# Shaping a minibinder against ribonuclease VapC

The starting design was a 66-residue minibinder that laid an extended loop and two helices against its target, ribonuclease VapC from a Deltaproteobacteria bacterium. All structures and binding outcomes described here were computed, and none was measured.

Target sequence: MAVAALRTGEPGHARALRRCMPLFAGRDEIVVPSIFDLEVTAALVRRGVTPDRVAAFLARHLATRRLVGIGPRAVRTARAVVSTTRLRAADALYVWVAVREDLPLVTADREVIQRAPLAGARAVEP

Starting design: QYIDLDDDLRRRRGSSRRYFVLGYDPEIMRSMFRAAKIIRRLGYDSPEVKAAYAAAEAEYYRRISR

Computed backbone of the complex, before any changes:
Amino acid sequence: MAVAALRTGEPGHARALRRCMPLFAGRDEIVVPSIFDLEVTAALVRRGVTPDRVAAFLARHLATRRLVGIGPRAVRTARAVVSTTRLRAADALYVWVAVREDLPLVTADREVIQRAPLAGARAVEP
Amino acid sequence: QYIDLDDDLRRRRGSSRRYFVLGYDPEIMRSMFRAAKIIRRLGYDSPEVKAAYAAAEAEYYRRISR
């Protein structure tokens, strides 16, 4: 049952599920800009998930996430990332974090994969 | 091209834990939430969920093993 349920027919879904199991188990830790929680909330609430269930999901299944604060200095530096990569502002913040922390950026977004290296980030598919 | 994410993270961090930046994608987040719902419905301690975690970890290590 669990294996069949986790092997849905969508290709991006299957890849995401494979990637998320180590994260759910606490073996992987993600580093993300602080807007990440807001973005996840928006993605789920817009589809009818209650705020309490979003909070529980973040706390239970993404417990190891480490948020990087985004203040005025981060914004000033991220402007250079936007200028270099021409990525959307939110995407540029993820690239900025990846460069700052010297960590790979894992993403399914082909534009981010192609352009993040221009700012000095490594970007790889899940 | 295939990239050995686990090996790269270990070299950079000098740790057994894996650290990376997760790029935001609303469809990936919704998929993760759906997976979490299924796990909660079945029970975290259920044999099915334990087997799924073991299978996912084994597949993950096979794909990126050196």

The binder's loop formed backbone hydrogen bonds with target residues including E29, V31, P104 and V106. Its first helix covered a hydrophobic surface around the target's F24, L44 and F57, and its second reached the target's M21 and R27. Each candidate was made by mutating the best design so far.

## The loop and the first helix

Computationally, the candidate carrying V21→K, R34→E, E48→A and E57→Q bound very unfavorably compared with the starting design, and no reliable pose emerged. The binder's V21 had nestled among the target's Y94, V97, A98, L103 and L105. Burying a lysine there was probably costly, although the mutations were not tested separately.

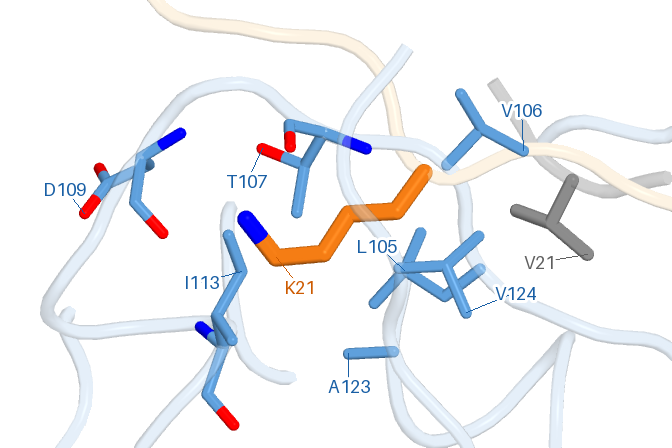
V21→K overlaid on the earlier pose near target L105, V106 and V124, with the old side chain gray, the new one orange and target residues blue. In every panel, a dashed line is a polar contact in that particular model; the discussion ignores those that don't recur across predictions.

Next, R17→S, F33→I, Y53→S and Y61→E were examined, and predicted binding was enhanced. Binder S17 replaced a salt bridge to target E29 with a hydrogen bond. The smaller I33 kept target L44 and met R47, but left V49, R53 and F57. Both tyrosine mutations shed contacts, while the pose shifted to bring binder D25 to target A108 and binder E27 to target R19. The gain may have come from this reseating. All four mutations were carried forward.

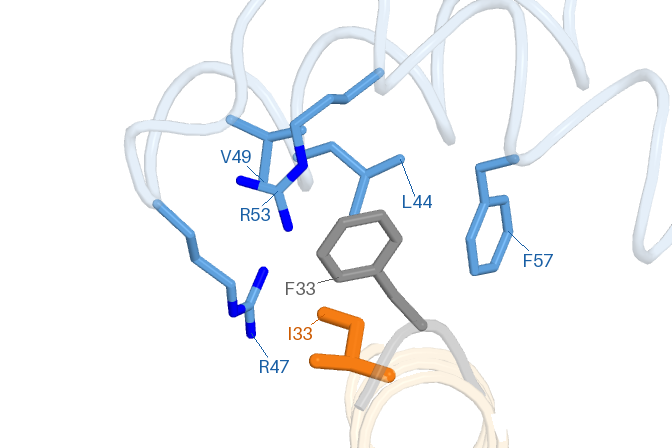
F33→I beside target L44, R47, V49, R53 and F57.

The modelled complex with D6→N, S17→T, M32→Q and A55→L bound far less tightly than the best design so far, with no dependable placement. Binder M32 had lain against the target's C20 and F24, a greasy surface that would poorly satisfy glutamine's polar amide. Leucine may also have crowded target R18, which binder A55 had touched.

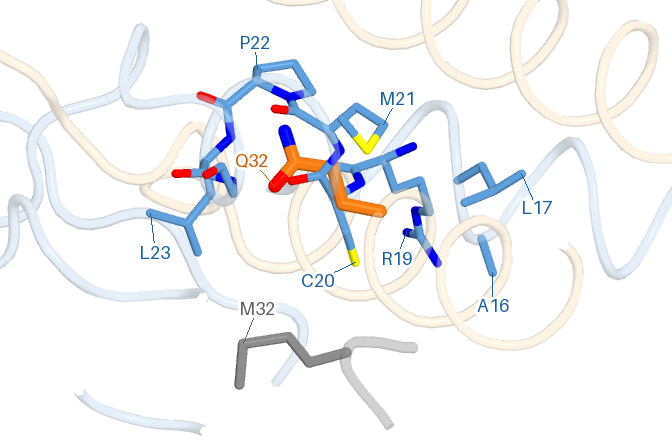
M32→Q overlaid on the earlier pose near target C20, L23 and F24.

The R18→D, G23→I, Y24→G, A56→E variant was predicted to bind much worse, and its position was uncertain. Binder R18 had formed a salt bridge with target D28, which aspartate would repel. Binder G23 had hydrogen-bonded to the backbone of target V106, where a branched side chain might not fit.

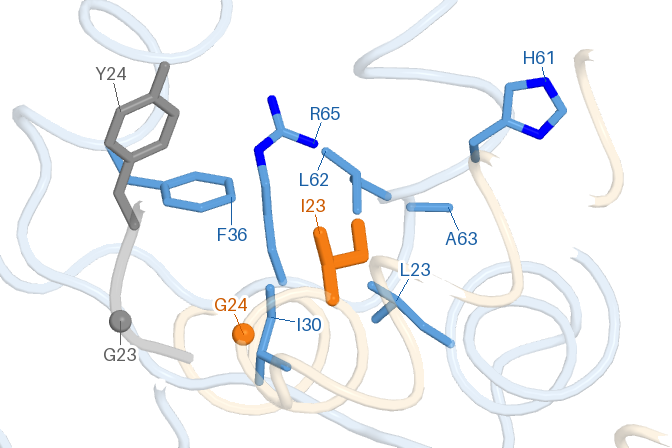
G23→I and Y24→G overlaid on the earlier pose near target L23, I30 and F36.

## The helical faces and the edge of the loop

For A35→S, E48→R and E57→K, the forecast was much worse binding, without a trustworthy pose. Binder A35 had fitted against the target's A16, L17, C20 and F24, leaving a hydroxyl little to bond with. Lysine at position 57 also put a positive charge where glutamate had paired with target R27.

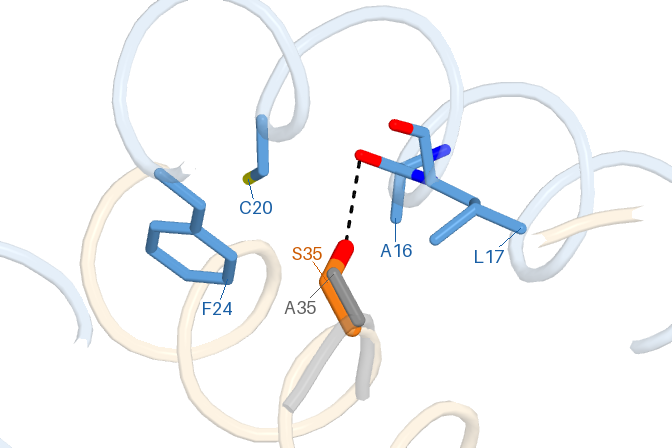
A35→S beside target A16, L17, C20 and F24.

Once I33→W, A36→I and A52→W were made, the binder was expected to grip far more loosely and could not be placed reliably. Every mutation added bulk at an existing contact: position 33 against target L44 and R47, position 36 against F57 and H61, and position 52 against L17 and R18. Crowding was a plausible cause.

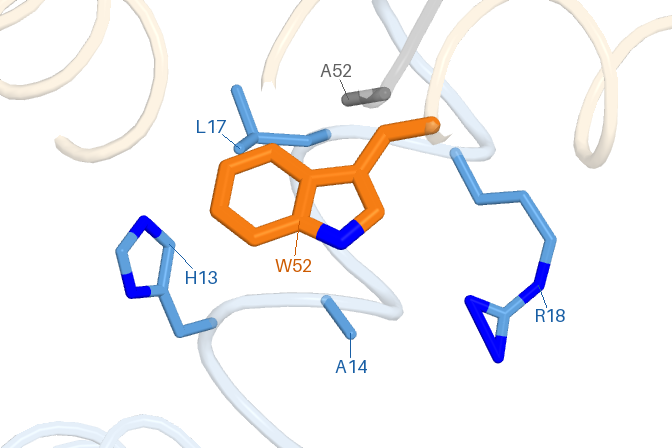
A52→W beside target H13, A14, L17 and R18.

In the calculations, the binder carrying R18→L, M29→I, R40→E and Y60→M compared very unfavorably and found no convincing pose. Leucine could not form the salt bridge to target D28, and branched isoleucine may have fitted poorly where flexible M29 had met target V40, A43, L44 and F57. Removing the like-charge pairing of binder R40 with target R53 did not rescue the set.

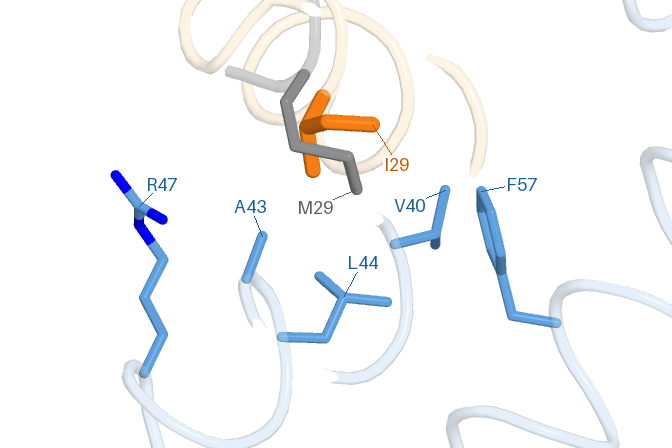
M29→I beside target V40, A43, L44, R47 and F57.

The next candidate combined L9→T, R18→K and M32→W, and predicted binding was greatly diminished, leaving the arrangement unresolved. Binder L9 had no stable contact, and lysine preserved the charge at position 18. Suspicion therefore fell on tryptophan, which may have been too large for methionine's place against target C20 and F24.

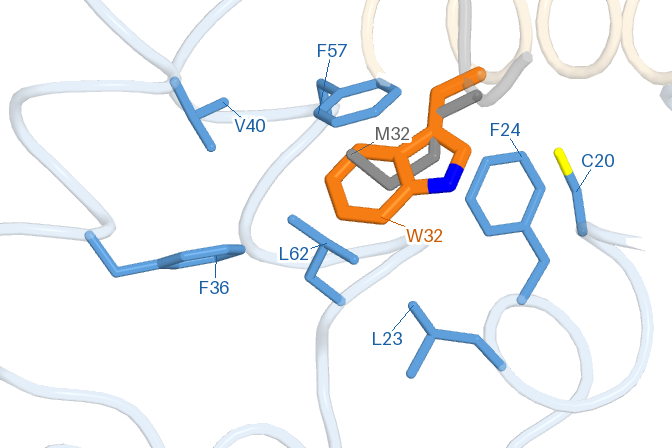
M32→W among target C20, F24, F36 and F57.

The complex with Y2→R, R18→T and R34→W was computed to bind less tightly than the best design so far. Binder T18 kept the backbone bonds to target R27 and E29 but held D28 with a neutral hydrogen bond. Binder W34 traded target G12 for R7. Binder R2 gained a salt bridge to target E125, while the one from binder E27 to target R19 disappeared. These exchanges revealed no single cause.

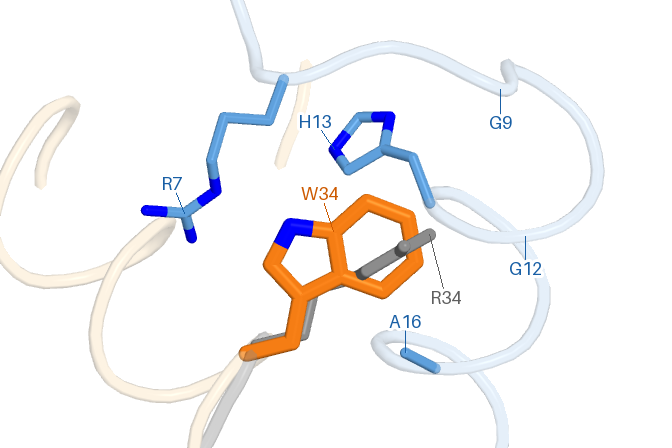
R34→W beside target R7, G12, H13 and A16.

The L9→F, Y19→L, A35→R variant bound much worse in the model, with no credible pose. Binder Y19 had rested on target E29. The likelier difficulty was arginine, which brought length and charge into alanine's tight site against target L17, C20 and F24.

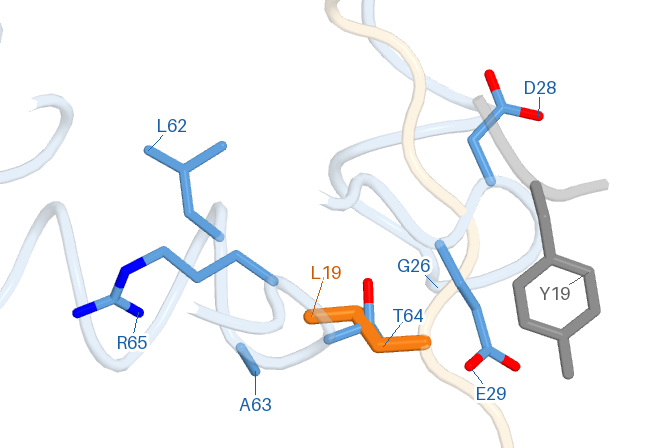
Y19→L overlaid on the earlier pose near target G26, D28 and E29.

## Around the target's R27 and D28

The outlook for R18→L, A54→E and E57→D was likely much worse binding, with the pose undetermined. Leucine again removed the charge facing target D28, and the shorter aspartate may not have reached target R27. Binder A54 had made no lasting contact.

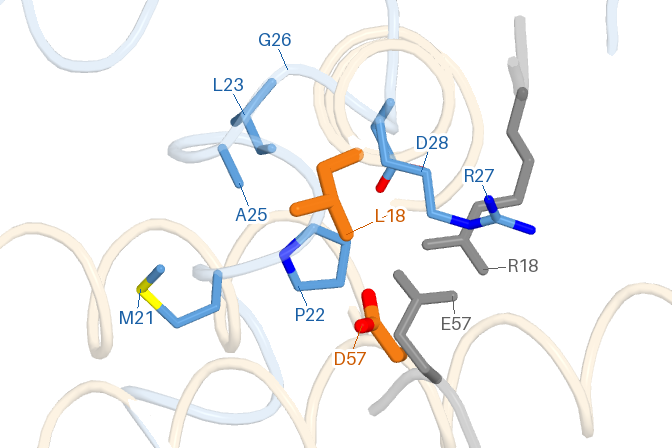
R18→L and E57→D overlaid on the earlier pose near target A25, R27 and D28.

With D6→K, I33→T, R41→N and Y44→H in place, the binder was expected to grip about as tightly as before. Binder T33 only grazed target L44 and R47, and binder H44 gave up the tyrosine's contacts with target M21 and H61. New contacts, including a hydrogen bond from binder K6 to the backbone of target R100, may have compensated. The mutations were not retained.

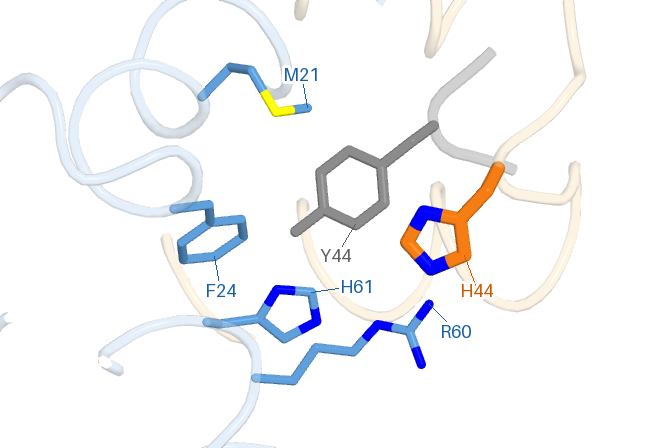
Y44→H beside target M21, F24, R60 and H61.

Computationally, the binder carrying R18→K, E48→R and S53→Y bound comparably to the best design so far, and was not adopted. Binder K18 lost the salt bridge to target D28 but kept a backbone bond to E29. The restored Y53 covered target M21 and A25, and binder R48 leaned on target L17. That R18→K and E48→R were tolerated here suggested that their companions had contributed to the earlier losses.

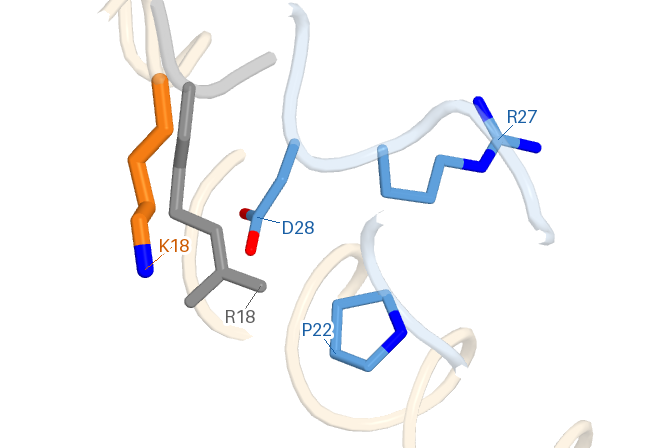
R18→K beside target P22, R27 and D28.

When R10→N, F20→Y and E57→L were examined, predicted binding was diminished. Binder Y20 preserved the ring's contacts and added a hydrogen bond to target D28, while position 10 remained unengaged. Binder L57 still touched target R27 but could not pair with its charge, so the loss of a polar partner may have mattered.

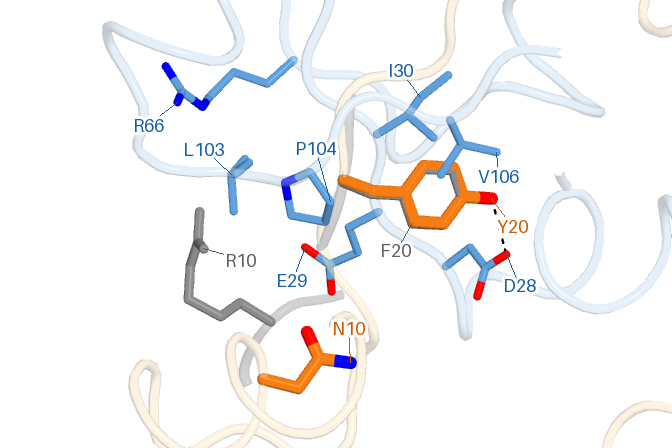
F20→Y and R10→N with target D28, I30, P104 and V106.

The predicted complex with R13→D, S17→E, E27→D and I28→D bound far less tightly and had no well-defined pose. Glutamate placed a negative charge where binder S17 had hydrogen-bonded to target E29. Aspartate likewise replaced the hydrophobic I28, which had rested on target T107 and P126. Either could have been disruptive.

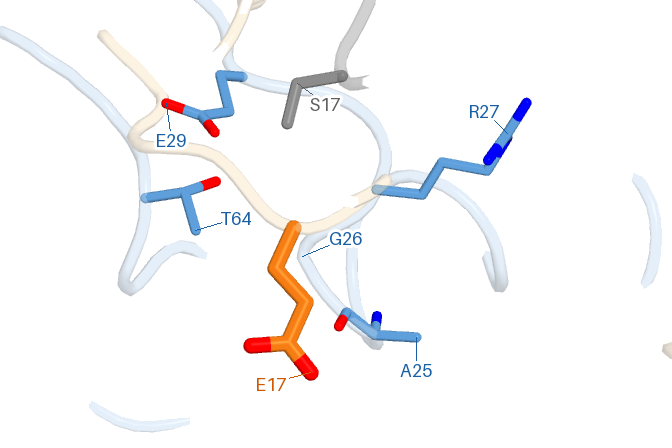
S17→E overlaid on the earlier pose near target G26, R27 and E29.

## The central loop and its surroundings

The L9→K, R10→Y, V21→M variant was computed to bind much worse, and its placement was doubtful. Of these binder positions, only V21 had engaged the target steadily. Methionine was still hydrophobic, so the pocket around target V97, A98 and L105 probably selected for compact shape as well.

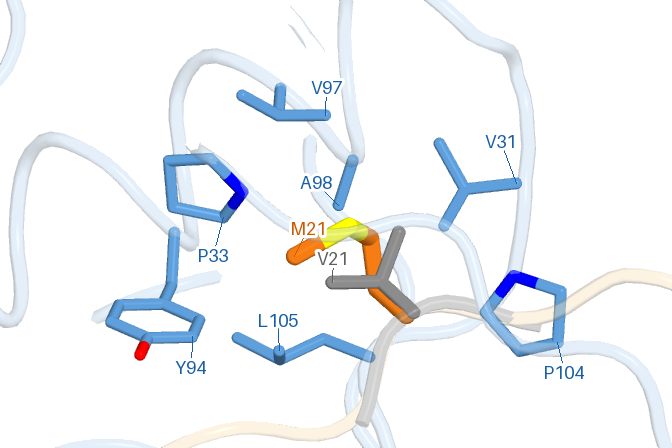
V21→M among target V31, Y94, V97, A98 and L105.

For Y24→A, S31→G and E57→H, the forecast was much better binding. Binder A24 still touched target E39 and Y94, and binder G31 lay lightly against target H13, A16 and L17. Binder H57 exchanged the salt bridge to target R27 for contact with P22 and a hydrogen bond to D28. The pose shifted, bringing binder L22 onto target V106, although binder R18 lost its salt bridge. Smaller side chains may have allowed a closer fit, but no mutation was isolated. All three were carried forward.

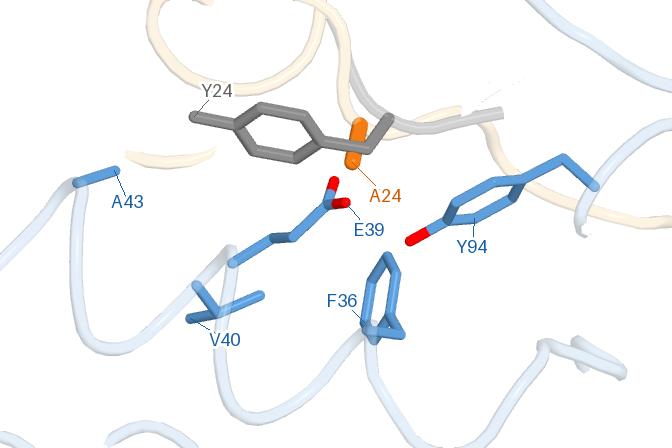
Y24→A beside target F36, E39, V40, A43 and Y94.

Once L22→V, E27→R, I38→E and Y60→F were made, the modelled grip was far looser than that of the best design so far. Binder V22 no longer reached target V106, and arginine at position 27 lost the hydrogen bonds to the backbone of target G12 and H13. Binder E38 left target L17, and binder F60 left target R19. Together, these losses plausibly explained the decline.

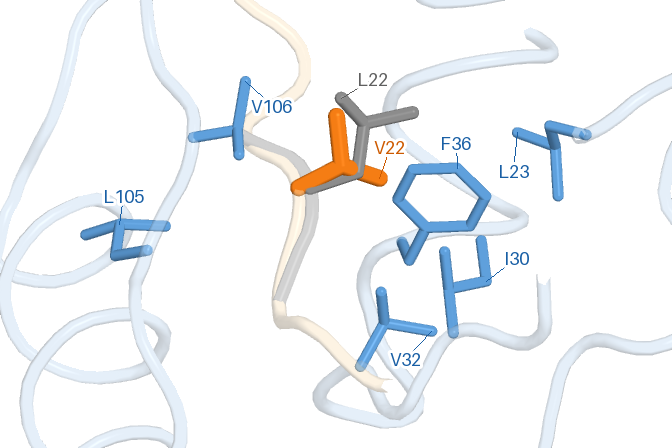
L22→V among target I30, F36, L105 and V106.

## The interface as a whole

The best design overall carried R17→S, Y24→A, S31→G, F33→I, Y53→S, E57→H and Y61→E. It was predicted to bind far better than the starting design, with a confidently modelled interface.

Final design: QYIDLDDDLRRRRGSSSRYFVLGADPEIMRGMIRAAKIIRRLGYDSPEVKAASAAAHAEYERRISR

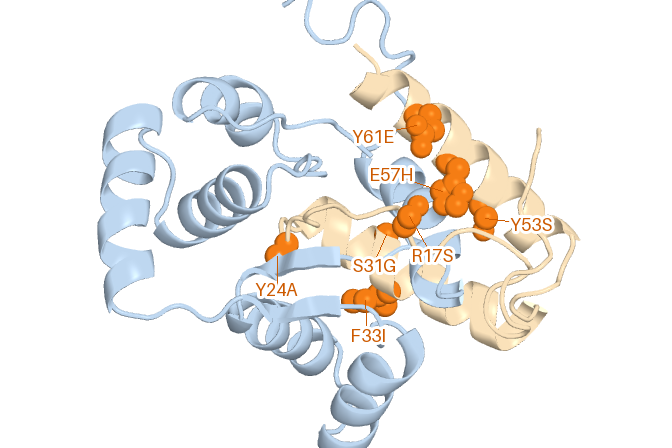
The final complex, with the target pale blue, the binder pale orange and side chains that differ from the start as orange spheres.

The predictions favored a binder loop bonded through its backbone to target E29, V31, P104 and V106, with hydrophobic F20 and L22, compact V21 and unobstructive G23. In the first helix, they favored flexible methionines at 29 and 32, alanines at 35 and 36, and isoleucines at 28, 33 and 38, mostly facing the target's L17, M21, F24, L44 and F57. Polar anchors came from binder D25 at target T107, binder E27 at target G12 and H13, and binder H57 at target D28. Small residues at binder positions 24 and 31 accompanied the greatest gain.

Because mutations came in groups, these preferences remained inferences. The predictions argued against charge or extra length at binder position 21, polar or bulky replacements at 32 and 35, and acidic residues facing the target's D28 and E29. They did not require every salt bridge to be kept, since both improvements gave up at least one as the binder settled into a new pose.